Q: How does a small protein grip a surface where greasy side chains lie among charged ones? That is the problem posed by this site on the DUF961 domain-containing protein from Fusobacterium.

The target sequence is: MKITELKFELGQFGKRMNLVGVEPYYTYEAGKKTDKIGGYKYTTVLMDRDYEKIDIKIEGNRLIEEQEKYDIPVKFNGLEVSFYQDFTTKNLYLKATAKNLEILK

The starting minibinder, 86 residues long, is: SRNMSLAELARRIRRFARRRGYTVRDEPTDYPDSQARVLLVGNLVVVLYRQPGRRAIVFLASQDPSSSGRVVSPADREEIADIVYN

This is the structural model for those sequences.
């Protein structure tokens, strides 16, 4: 079985997520990083999972206005979690993507 | 609990699963054992994953029931997922 083809259940993340950071990520062409923004990485705290952090990428425009500090309850729509593997080192990396997010309250 | 090795986590999951009557197999991998381990518990794929300096995370996926074994009940899936926090 190929671990990189698995799609994981999301219950592991618990119910409550708080956004704590937003950073751009850039596209790659022919293996090289470009200066074109592909989307934004939303650093999110899993409030029910020992405050572990996960980075969730959403393609396209920034969805949360830039702020001095973030601590915003959010929900991600279309969240998918999988692995990718570096073919040289064999290391696994977590890939988390979503279609959008919503501010809760 | 937050410093539990993947080896110890795997050992606890195997013990729980065997107590509940599920088949348990370790999936051989080409990535470091300190980074990830894969257990096959009945039809459930259990991935134990650790980033340096962070708590281990348990990920669950289901396999085709015809290919591997007994369906792991929703309650048993939750218990497996919770072992990392004990």
């Amino acid at each position: 079985m190929k671990i990189t083809e698995l799609k994981f259940e999301l219950g592991q993340f618990g119910k409550r997520m708080n956004l704590v950071g937003v950073e751009p990520y850039y596209t790659y062409e022919a293996g090289k990083k470009t200066d074109k923004i592909g989307g934004y990485k939303y650093t999110t705290v899993l409030m029910d999972r020992d405050y572990e952090k996960i980075d969730i990428k959403i393609e396209g425009n920034r969805l949360i206005e830039e702020q001095e500090k973030y601590d915003i309850p959010v929900k991600f729509n279309g969240l998918e979690v999988s692995f990718y593997q570096d073919f040289t080192t064999k290391n696994l990396y977590l890939k988390a993507t979503a279609k959008n997010l919503e501010i809760l309250k | 609990s937050r410093n539990m090795s993947l080896a110890e986590l795997a050992r606890r999951i195997r013990r729980f699963a065997r107590r509940r009557g599920y088949t348990v197999r370790d999936e051989p991998t080409d990535y470091p054992d300190s980074q990830a381990r894969v257990l096959l518990v009945g039809n459930l794929v259990v991935v134990l994953y650790r980033q340096p300096g962070r708590r281990a995370i348990v990920f669950l996926a289901s396999q085709d029931p015809s290919s591997s074994g007994r369906v792991v009940s929703p309650a048993d899936r939750e218990e497996i997922a919770d072992i990392v926090y004990n």

A: It has to shield nonpolar surface from water while leaving polar groups with partners or solvent. All the structures and outcomes here are computed rather than measured, so they only predict binding. Each design is compared with the incumbent, the best so far.

Q: What does R2A+D30E+Y85V do?

A: It scores below the starting design and is dropped. In a binder loop, Asp30 hydrogen-bonds to target Gln85 and pairs with target Lys90; the longer glutamate does neither. On the binder's second helix, Val85 hardly reaches target Arg49, where tyrosine rested, and loop residue Ala2 gives up a faint contact. The losses cannot be weighed separately.

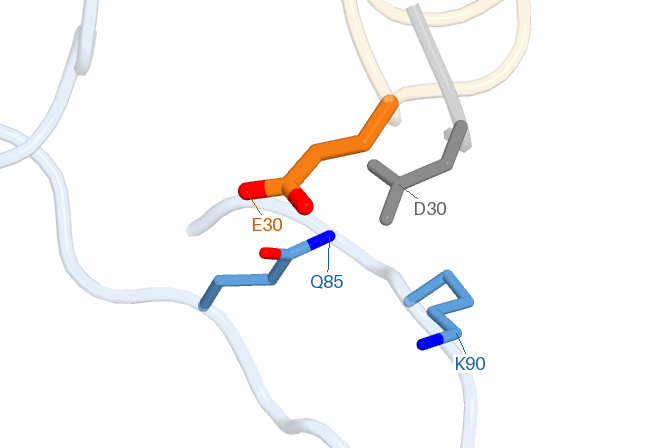
D30E beside target Gln85 and Lys90, with the old side chain gray, the new one orange and target residues blue. Throughout, dashed lines are the polar contacts of just the one model drawn; the description keeps to bonds found in a majority of the models.

Q: And A36L?

A: This scores above the start and becomes the incumbent. Alanine on the binder's second strand only grazes target Leu92, whereas leucine nestles against target Ile3, Phe83 and Leu92. Covering that nonpolar patch probably explains the gain. Binder Asp30 also loses its polar contacts, while binder Tyr31 gains hydrogen bonds to target Gln85 and the Lys90 backbone.

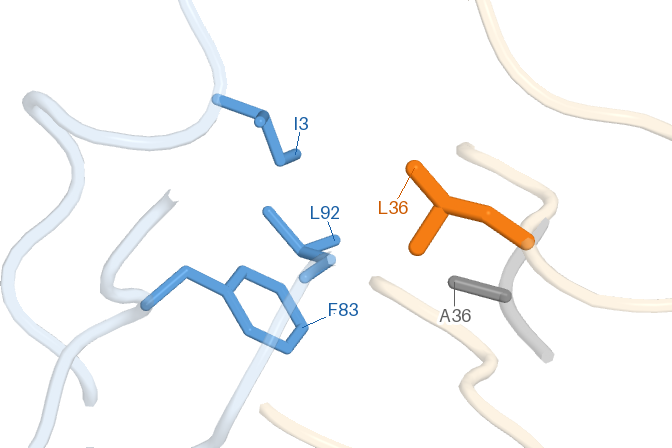
A36L with target Ile3, Phe83 and Leu92.

Q: How does R54W+A81T fare?

A: It scores below the incumbent. Binder loop position 54 is marginal to the interface with either side chain. Thr81, on the second helix, adds target Arg49 to an existing Gln12 contact, but binder Leu60 and Ala61 lose packing against target Glu9 and Leu6, which may be the cost.

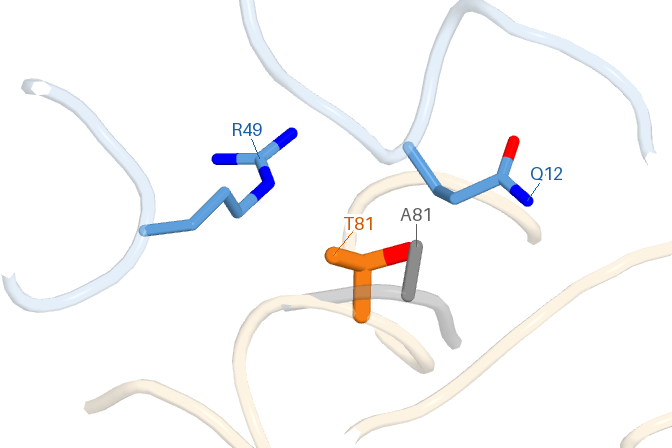
A81T with target Gln12 and Arg49.

Q: What about T23P+F59V+A75E?

A: The result is about level, so the incumbent stays. On the binder's fourth strand, Val59 keeps target Phe8 and Gln12, adding a backbone hydrogen bond to the latter, but lacks phenylalanine's reach to Phe13, Phe83 and Leu94. A new salt bridge from binder Glu78 to target Arg49 may compensate. Positions 23 and 75 make no lasting contact.

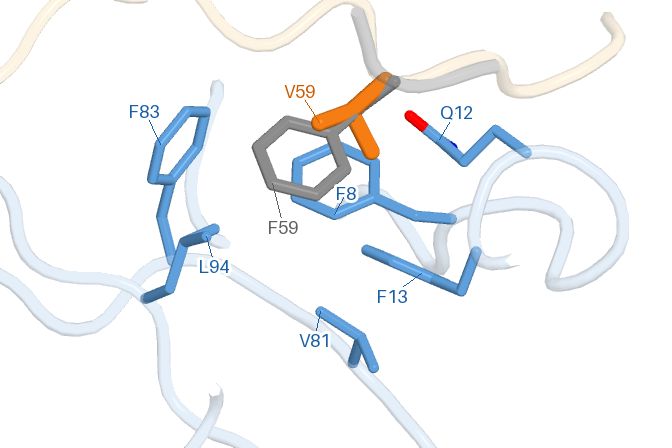
F59V with target Phe8, Gln12, Phe13, Val81, Phe83 and Leu94.

Q: And E27M+Q51Y+Y85Q?

A: It roughly ties and is not kept. In the binder's loops, Met27 lies against target Met1 as glutamate did, and Tyr51 makes fuller contact with target Tyr93. Binder Gln85, however, loses tyrosine's packing against target Arg49 and Asp50, so gains and losses may cancel.

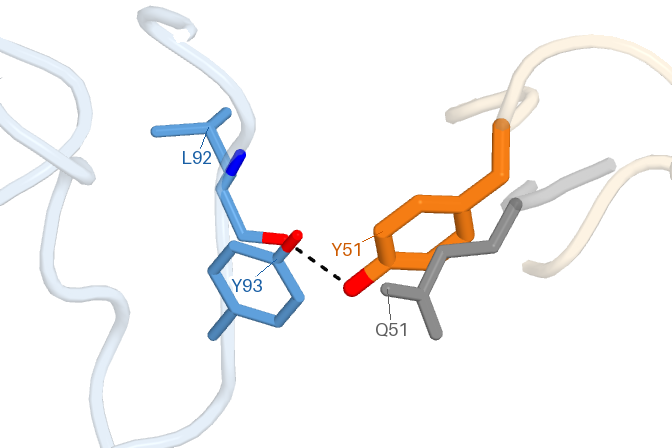
Q51Y with target Leu92 and Tyr93.

Q: What happens with L60K+Q63Y+D82W?

A: That design scores far below the incumbent. Leu60, on the binder's fourth strand, shares a backbone hydrogen bond with target Glu9; lysine instead engages target Lys7 and Phe8. Trp82 removes the second helix's salt bridge to target Arg49, while loop position 63 stays out of contact. A disturbed backbone pairing, the lost charge or both could be responsible.

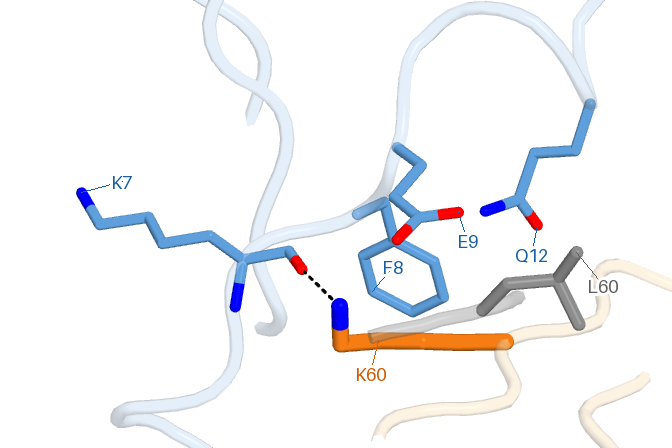
L60K with target Lys7, Phe8, Glu9 and Gln12.

Q: How about I57Y+F59L+L60M?

A: It scores above the incumbent, and all three mutations carry forward. They share the binder's fourth strand. Tyr57 reaches target Leu94, where isoleucine had no stable contact. Leu59 touches less than phenylalanine but retains target Phe8 and Phe83, and Met60 preserves the backbone bond to target Glu9. The strand may fit better overall, though no single mutation can be credited.

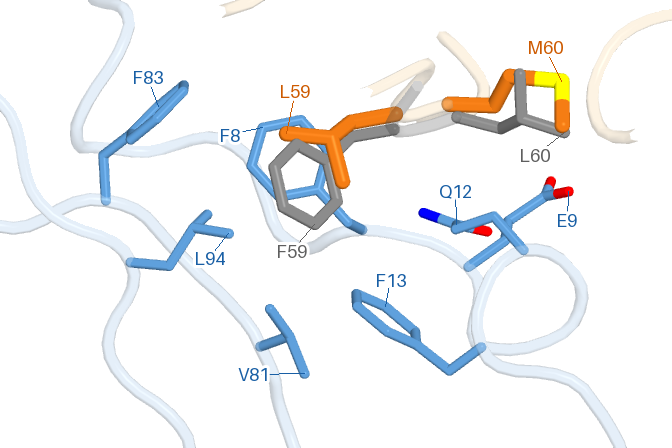
F59L and L60M with target Phe8, Glu9, Gln12, Phe13, Val81, Phe83 and Leu94.

Q: What does V58Y+R77Q give?

A: The pair scores below the incumbent. Gln77, on the binder's second helix, is neutral and cannot keep arginine's salt bridge with target Glu9, a plausible cause. Tyr58, on the fourth strand, finds no stable contact despite its bulk, where valine brushed target Gln12.

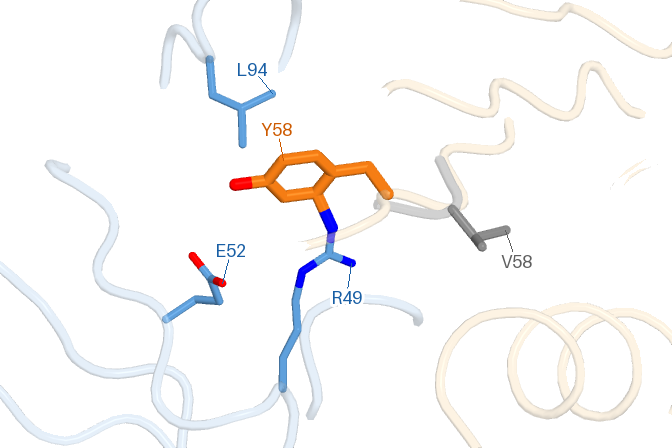
V58Y with target Arg49, Glu52 and Leu94.

Q: And L36I+R54K+L59A?

A: This falls far below the incumbent. Binder positions 36 and 59 both lose target Phe83: isoleucine, branched nearer the backbone, keeps only target Leu92, and the small alanine keeps only target Phe8. Position 54 has no regular partner before or after. Poorer coverage of the hydrophobic patch is the likely explanation.

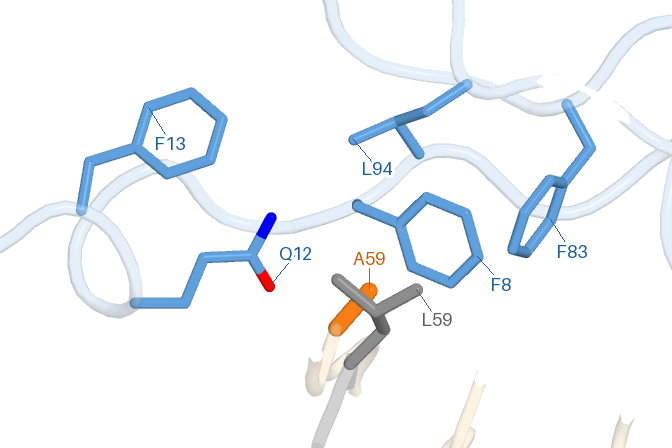
L59A with target Phe8, Gln12, Phe13, Phe83 and Leu94.

Q: Where does S1R+L40P+R77H land?

A: Below the incumbent. Binder His77 hydrogen-bonds to target Glu9, but the salt bridge is gone. Pro40 loses a light touch on target Met1 and may distort the binder's second strand, while Arg1, at the binder's tip, merely skims target Asp50.

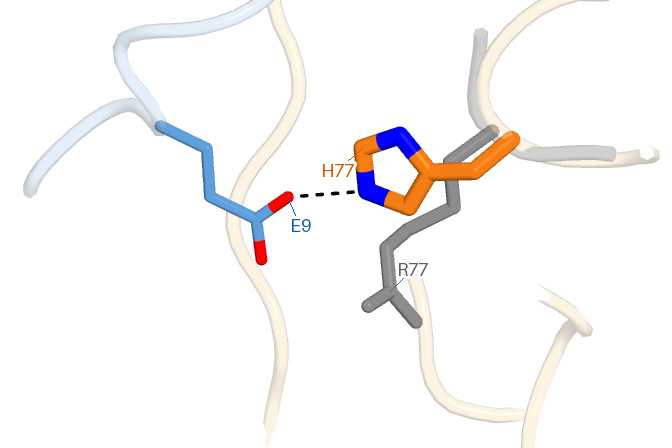
R77H with target Glu9.

Q: What about Y31L+Y49F+M60L?

A: It scores about the same, and the incumbent stands. Replacing the binder's tyrosines removes hydrogen bonds from loop position 31 to target Gln85 and Lys90, and from third-strand position 49 to the target's Leu92 backbone. Both replacements still lean on Leu92, and binder Leu60 keeps the backbone bond to target Glu9. This suggests that packing matters more here than the hydroxyl groups.

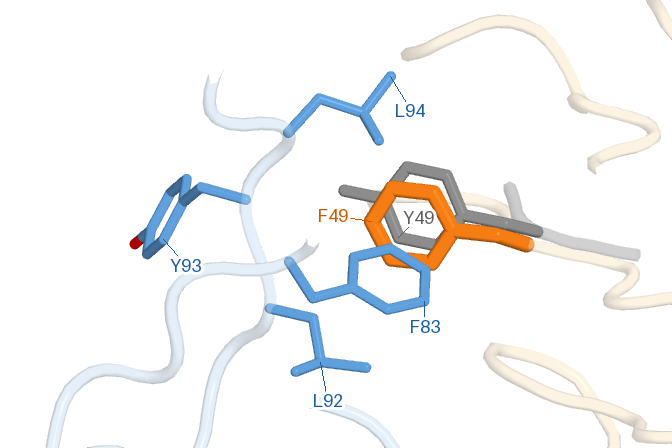
Y49F with target Phe83, Leu92, Tyr93 and Leu94.

Q: How does Y57I+S62P do?

A: Scoring above the incumbent, it takes over. Binder position 57 returns to isoleucine, now touching target Glu52 in place of Leu94. Further along the fourth strand, Pro62 trades serine's hydrogen bond with target Glu9 for packing. Binder Leu36 and Ala61 also gain contact with target Ile3 and Phe8, and binder Glu78 pairs with target Arg49. Proline may stiffen a useful conformation, but its effect is not isolated.

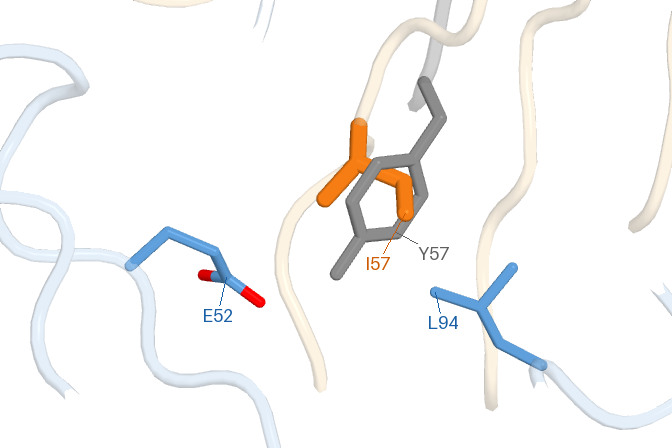
Y57I with target Glu52 and Leu94.

Q: And M60P?

A: It scores far below the incumbent. The binder loses methionine's contact with target Gln12, yet the backbone bond to target Glu9 survives, so the contacts do not explain so large a drop. Proline's constrained ring and missing amide hydrogen may unsettle the strand at this position.

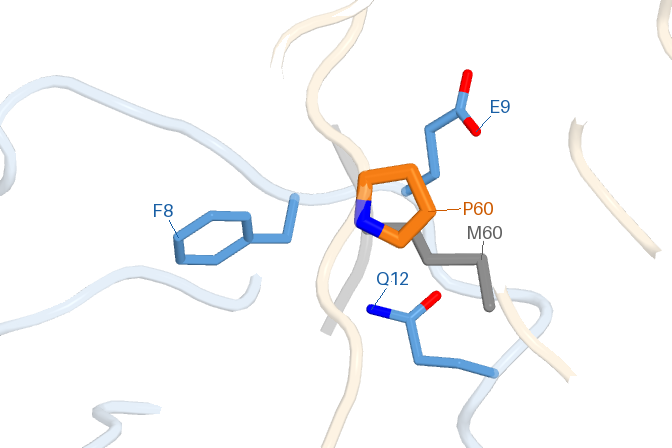
M60P with target Phe8, Glu9 and Gln12.

Q: What does A81F do?

A: It comes out about even and is not adopted. Alanine on the binder's second helix scarcely meets target Arg49, while phenylalanine spreads over target Gly11, Gln12 and Arg49. An aromatic ring apparently earns little on this largely polar surface.

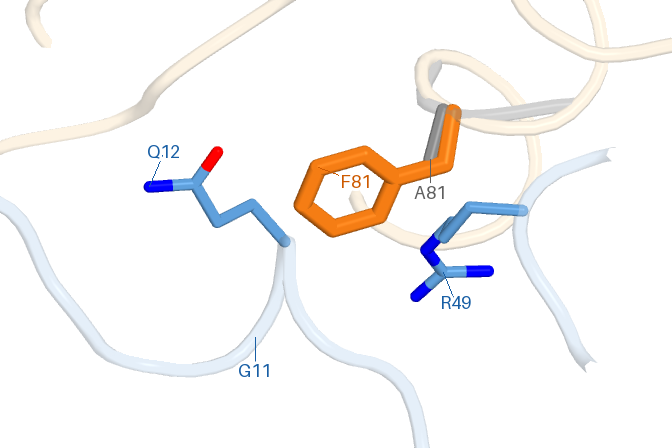
A81F with target Gly11, Gln12 and Arg49.

Q: How about R54Y+D82N?

A: The score is essentially unchanged, and so the incumbent remains. In that incumbent, binder Arg54 pairs with target Glu52 and hydrogen-bonds to the target's Lys53 backbone. Tyrosine loses both, while binder Asn82 gains a hydrogen bond to target Arg49. These changes may offset each other, or each may matter little.

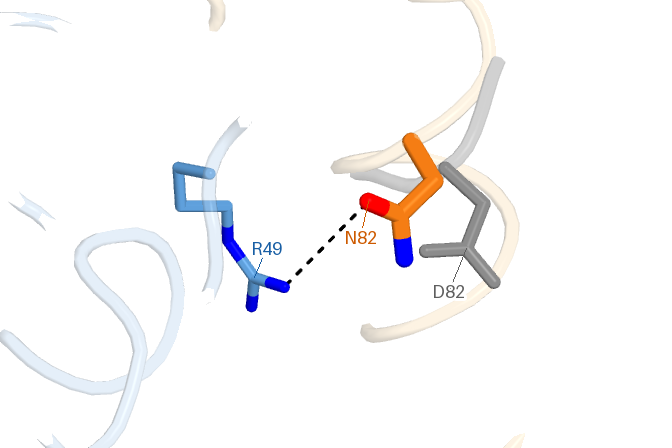
D82N with target Arg49.

Q: And L44K?

A: This design scores above the incumbent and replaces it. Leucine on the binder's third strand only just reaches target Glu9; lysine lies along it and forms a salt bridge, while binder Arg77 loses its own bridge to that glutamate. Position 44 seems the better place from which to offer a positive charge.

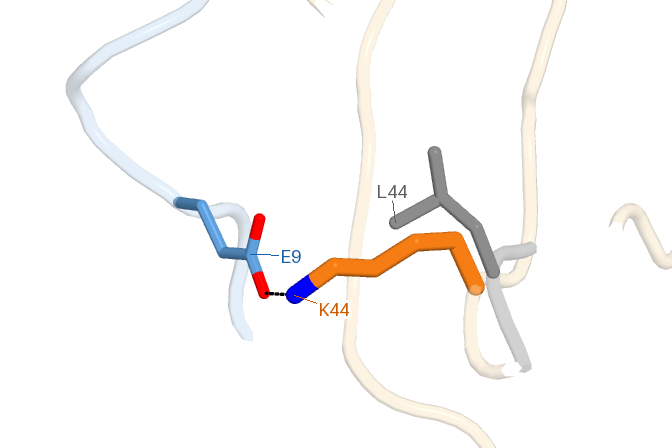
L44K with target Glu9.

Q: Which design is best overall?

A: The one carrying A36L+L44K+F59L+L60M+S62P, with position 57 back at its original isoleucine. It scores far above the start, and its interface is predicted with confidence.

Its sequence is: SRNMSLAELARRIRRFARRRGYTVRDEPTDYPDSQLRVLLVGNKVVVLYRQPGRRAIVLMAPQDPSSSGRVVSPADREEIADIVYN

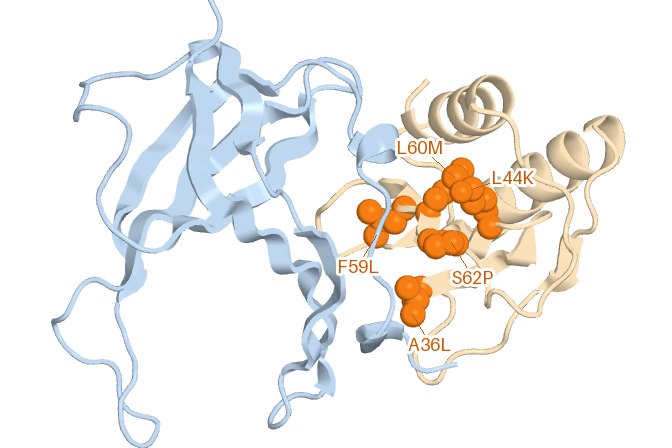
The whole final complex, with the target pale blue, the binder pale orange and side chains that differ from the start as orange spheres.

Q: What does this target want from a binder?

A: The predictions favor a nonpolar sheet face over target Ile3, Phe8, Phe13, Phe83 and Leu92, supplied by binder Leu36, Val47, Tyr49 and Leu59. Leucine at 36 has the clearest support, since it helps as a lone mutation. Phenylalanine at 49 and valine at 59 appear tolerable in combinations.

Beside that patch, they favor methionine or leucine at binder position 60, with its backbone bonded to target Glu9, and a positive partner for that glutamate, best provided by binder Lys44. Binder Pro62 also fits there. Around the rim, binder Arg2, Arg54 and Arg55 meet target Asp50 and Glu52, and binder Glu78 meets target Arg49, though their individual value is uncertain.

The predictions disfavor proline at 60. With less certainty, because the mutations come in groups, they also disfavor lysine there, isoleucine at 36 together with alanine at 59, and leaving target Glu9 without a salt bridge. Extra bulk at binder position 81 brings no predicted gain in binding.